# Shaping a nanobody against Helicobacter pylori ClpS

The site on ClpS, the ATP-dependent Clp protease adapter protein of Helicobacter pylori, poses a mixed chemical problem. Its helices display nonpolar and aromatic side chains beside charged ones, while a nearby strand offers backbone hydrogen bonds. A binder has to cover the greasy surface without leaving polar groups buried and unpaired.

All structures and binding effects here are computed, and none has been checked by experiment.

Target sequence: MKMHQIPTPTMSQVIMLNDSITTAEFMVSALRDFFDKPLEEAQKLMLSIHRDGDGVCGVYPYEIAIYKAVCVRDKARARFPLRLMVQEVK

Starting nanobody: QLQLVESGGGLVQAGGSMRLSCAASGSIINYVMGWHRQAPGKQRELVAAIYGGKTYYDDSVKGRFTISRDNTKNTVYLQMNSLKVEDTAVYYCARVEVVGGLLSDYWGQGTQVTVSS

The predicted pose of the binder on its target:
Amino acid sequence: MKMHQIPTPTMSQVIMLNDSITTAEFMVSALRDFFDKPLEEAQKLMLSIHRDGDGVCGVYPYEIAIYKAVCVRDKARARFPLRLMVQEVK
Amino acid sequence: QLQLVESGGGLVQAGGSMRLSCAASGSIINYVMGWHRQAPGKQRELVAAIYGGKTYYDDSVKGRFTISRDNTKNTVYLQMNSLKVEDTAVYYCARVEVVGGLLSDYWGQGTQVTVSS
């Protein structure tokens, strides 16, 4: 059954995982371009991801979260092994 | 098992147009679908992606390529206009889902696009 009314969306967080190859520059550009972070916030989040091993890029309805995660991963894939996760927020 | 079959590739003159199709054996409605390409000696790169009403395009193809889909035929399209020699590549269709929080891809076999000057 298809839903055509505004449902209660399943909210998901997009998590960016640190690695030793993906550059800070790429991570900051992705946070700005796909997760709408201002430059200063993107830089702070990038440093947090580097320090902590991962970080939350944003929280969105599932379909938006997966779209953003896929686009970033696929843009990175030619150069970097960047991984992103999509996890439901309970 | 999901199958993705690309078609529509071939030889085309620079400045020409071509439409690629990706027929899926299952639903595409609630998945991110994408077109990627791989030129000789290069890594596979994202060209365009579609989810619902949202589309993404690589800067090298913006304004020239259009991704679209027909949910009743479970088919994704890539309309390529104003083709350039640098667009020459094998074009792959992908469907992406989440497994254990991570992204898992299904790929087609690819279709060759050759743009001659």

Numbering is sequential along each chain, rather than by an antibody scheme. Every mutation is in the binder, and the starting design is the first running best.

## V96W

Val96 in CDR3 rests against target Val70. What does a bulky tryptophan do here?

Prediction: The variant scores below the running best. Trp96 keeps that contact and reaches target Arg73 and Arg77, but binder Tyr51 and Lys54 lose target Tyr67. The large ring may unsettle packing elsewhere.

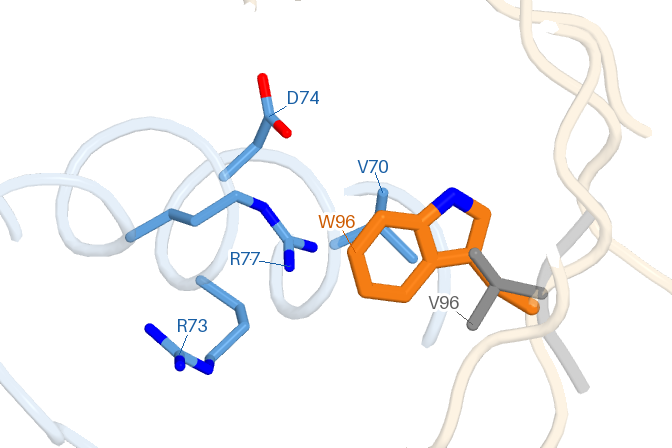
V96W, with the old side chain gray, the new one orange, and target Val70, Arg73, Asp74 and Arg77 blue. These views use one predicted model apiece and draw its polar contacts as dashes; the description keeps to bonds found in a majority of the models.

## G101E

Gly101 in CDR3 hydrogen-bonds to target Val86, backbone to backbone. How does glutamate compare?

Prediction: It scores about level, so glycine stays. Glu101 preserves the backbone bond, touches target Met85 and hydrogen-bonds to target Gln87. Losses elsewhere, including binder Leu102's contact with Met85, may offset these gains.

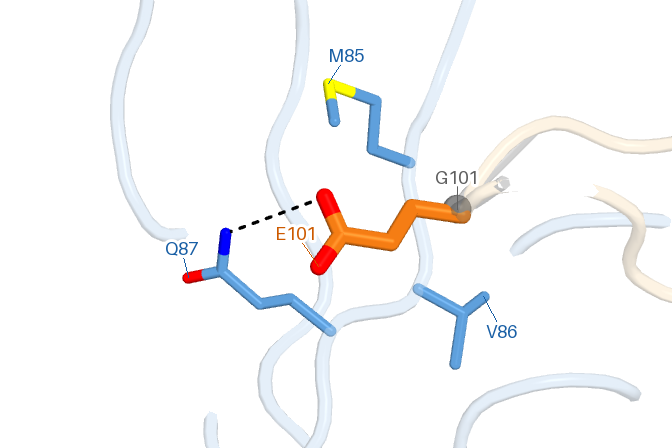
G101E beside target Met85, Val86 and Gln87.

## V98Y

Val98 in CDR3 nestles against target Tyr62, Ile66 and Val86. What follows when it becomes tyrosine?

Prediction: This variant scores far below the running best. Tyr98 retains target Ile66 and hydrogen-bonds to the backbone of target Val86, while binder Gly101 loses its own bond there. The rigid ring probably distorts the loop's fit.

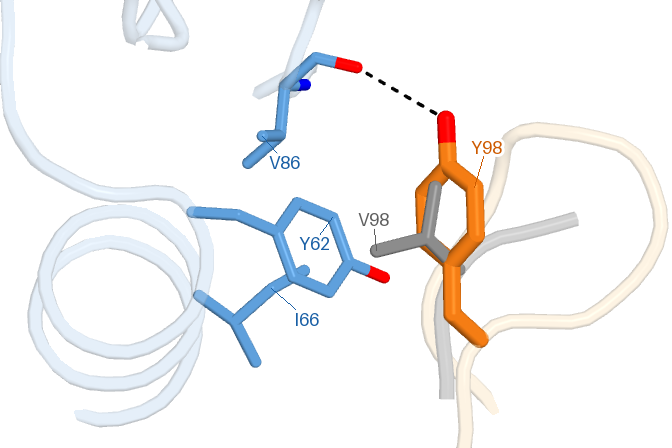
V98Y with target Tyr62, Ile66 and Val86.

## K54S

Lys54 in CDR2 lies against target Ile64 and Tyr67. How does a small, neutral serine fare?

Prediction: Serine scores above the running best and is carried forward. Ser54 touches only target Tyr67. The contacts alone do not explain the gain, though confining a flexible, charged lysine beside nonpolar groups may be costly.

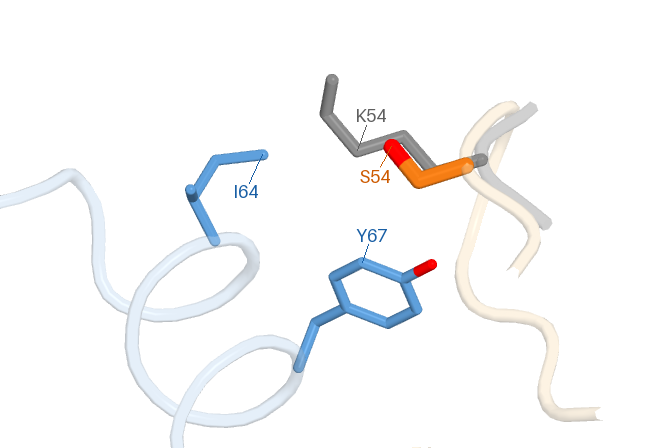
K54S near target Ile64 and Tyr67.

## V32N

In the running best, Val32 of CDR1 contacts target Ile66, Tyr67 and Val70. What is the effect of a polar asparagine?

Prediction: The mutation scores below the running best. The binder shifts, and Asn32 only grazes target Glu63 and Ile66. An amide probably suits this nonpolar patch less well than valine does.

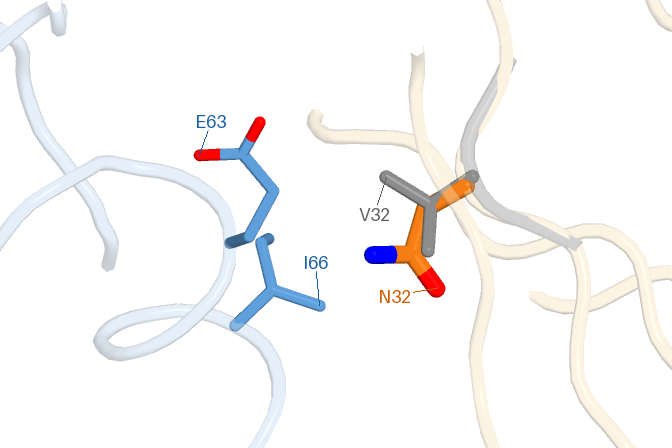
V32N near target Glu63 and Ile66, with the old binder overlaid on the new pose.

## L103Y

Leu103 in CDR3 sits against the target helix at Ala69, Val70 and Arg73. What happens with tyrosine in its place?

Prediction: It scores far below the running best. The binder can no longer be placed reliably, so no new contacts can be assigned. One possibility is that the space cannot take a broad, rigid ring.

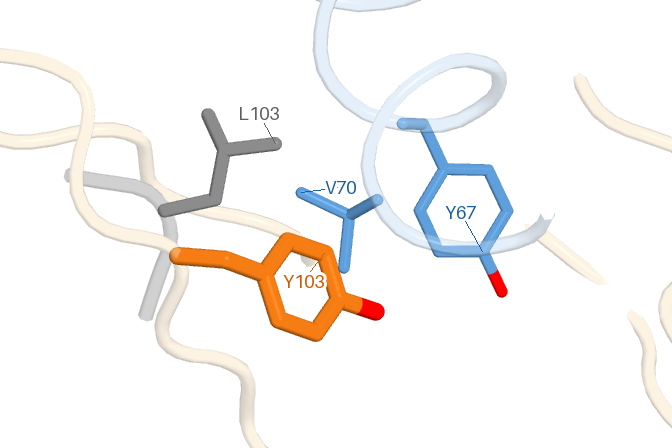
L103Y near target Tyr67 and Val70, with the old binder overlaid on the new pose.

## L102I

Leu102 in CDR3 leans on target Met85. Does switching to its isomer, isoleucine, matter?

Prediction: The two score about the same, and leucine remains. Ile102 only brushes target Met85, which suggests that this contact contributes little.

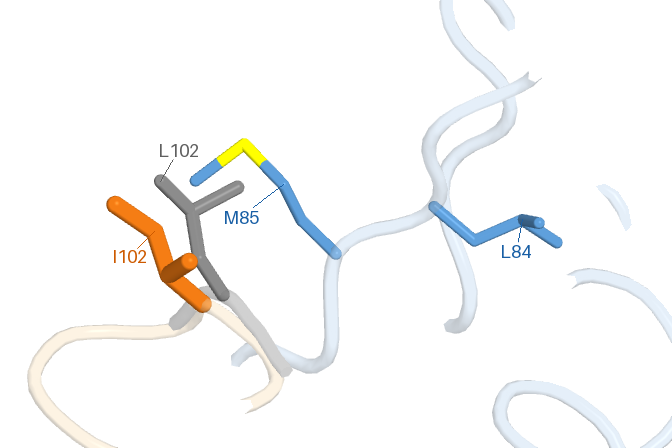
L102I beside target Leu84 and Met85.

## V98R

Val98 in CDR3 now touches target Tyr62 and Ile66. How does a long, positively charged arginine fare?

Prediction: It scores on a par with the running best and is not kept. Arg98 holds those contacts, reaches target Val86 and hydrogen-bonds to its backbone. Its flexible chain may fit where tyrosine's ring struggles, though without net benefit.

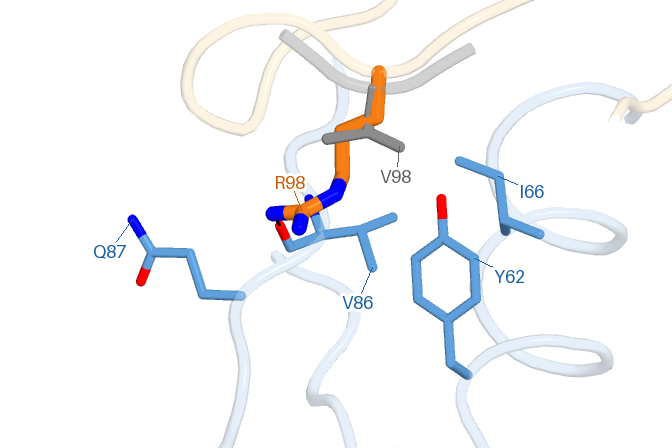
V98R with target Tyr62, Ile66, Val86 and Gln87.

## L103M

Leu103 still meets target Ala69, Val70 and Arg73. What does unbranched methionine change?

Prediction: This variant scores above the running best and replaces it. Met103 touches the same residues, perhaps molding to them more closely. Elsewhere, binder Tyr56 gains packing against target Tyr67 while binder Val32 loses some contacts, so the cause may not be purely local.

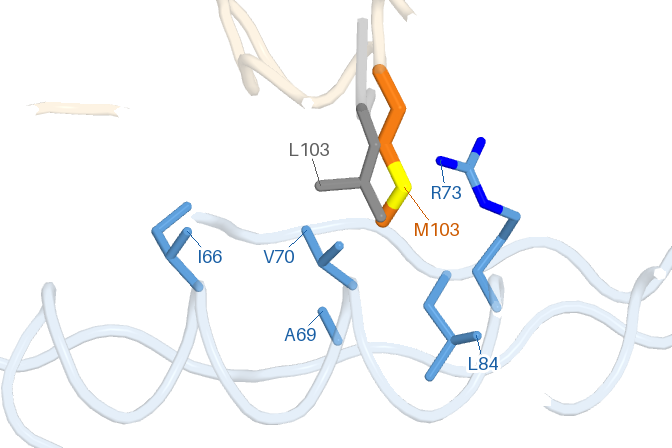
L103M among target Ile66, Ala69, Val70, Arg73 and Leu84.

## T55I

Thr55 in CDR2 hydrogen-bonds through its backbone to target Tyr67. What comes of a nonpolar isoleucine?

Prediction: Isoleucine scores slightly above the running best and is retained. Ile55 makes the same backbone bond, so the contacts leave this small gain unexplained.

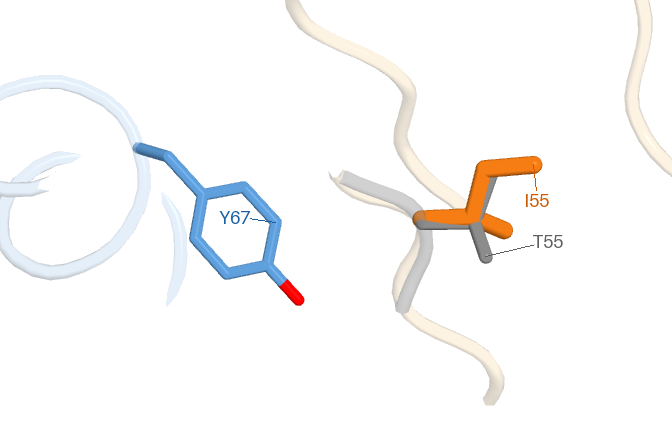
T55I beside target Tyr67.

## L102N

By now, Leu102 in CDR3 has no consistent contact with the target. How does asparagine compare?

Prediction: The variant scores about level, so leucine stays. Asn102 merely skims target Arg83, as might be expected of a peripheral position.

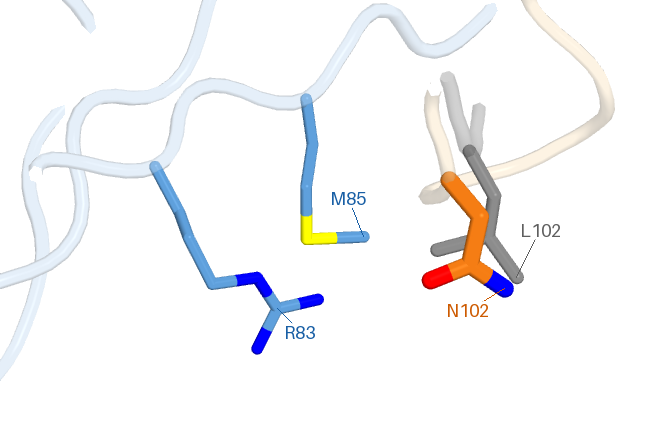
L102N near target Arg83 and Met85.

## D105Q

Asp105 in CDR3 forms salt bridges with target Arg73 and Arg77, but also lies near the target's negatively charged Asp74. What does a neutral glutamine do to this balance?

Prediction: Glutamine scores below the running best. The binder shifts, and Gln105 is left with a hydrogen bond to target Arg77. Attraction to the arginines apparently outweighs the nearby repulsion.

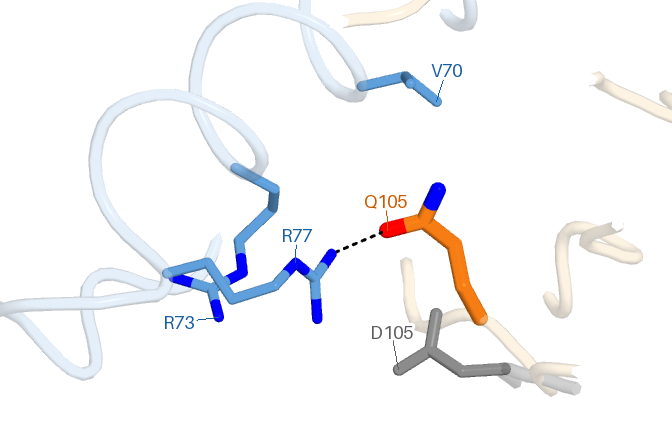
D105Q with target Val70, Arg73 and Arg77.

## Y51F

Tyr51 in CDR2 lies across target Glu63, Ile66 and Tyr67. Does removing its hydroxyl make a difference?

Prediction: Phenylalanine scores roughly even with the running best and is not adopted. Phe51 keeps the same contacts, suggesting that the ring does the work.

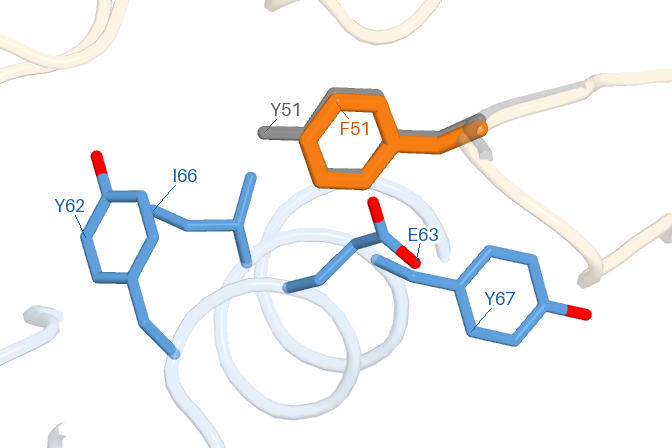
Y51F with target Tyr62, Glu63, Ile66 and Tyr67.

## I55W

Ile55 in CDR2 reaches target Tyr67 through a backbone hydrogen bond. How does tryptophan fare here?

Prediction: It scores below the running best, so isoleucine stays. Trp55 preserves the bond, and the contacts offer no explanation. Its bulk might strain the loop.

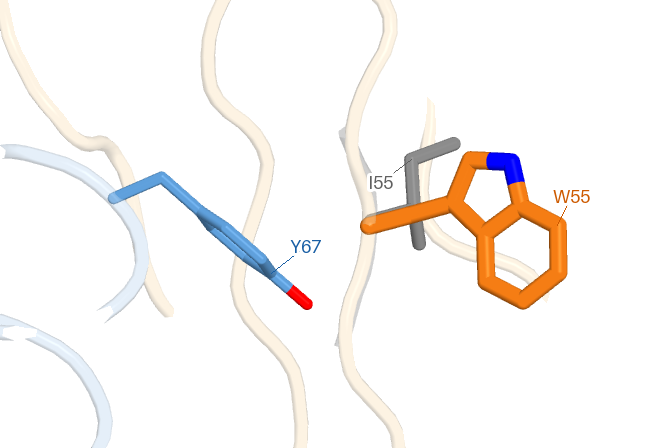
I55W beside target Tyr67.

## K54S, T55I and L103M together

The best design overall carries these three mutations. It scores far above the starting nanobody, and its interface is predicted with confidence.

Final sequence: QLQLVESGGGLVQAGGSMRLSCAASGSIINYVMGWHRQAPGKQRELVAAIYGGSIYYDDSVKGRFTISRDNTKNTVYLQMNSLKVEDTAVYYCARVEVVGGLMSDYWGQGTQVTVSS

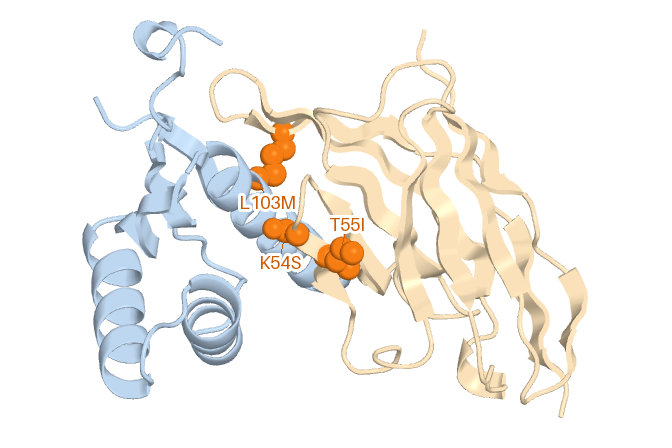
The final complex, with the target pale blue, the binder pale orange, and the K54S, T55I and L103M side chains as orange spheres.

## What ClpS wants from a binder

The predictions favor nonpolar cover for the target helix from Ile66 to Val70. On the binder, that means compact valines at 32, 96 and 98 (where arginine is also tolerated) and a flexible methionine at 103. Around target Tyr67, the favored design has aromatic rings at binder positions 51 and 56, although 56 is never varied, along with a small serine at 54 and, by a slight margin, isoleucine at 55.

A negative charge at binder position 105 is favored for pairing with target Arg73 and Arg77, while binder positions 101 and 102 tolerate the mutations tried. The predictions argue against large aromatic side chains at binder positions 55, 96, 98 and 103, a polar amide at 32, and a neutral amide at 105.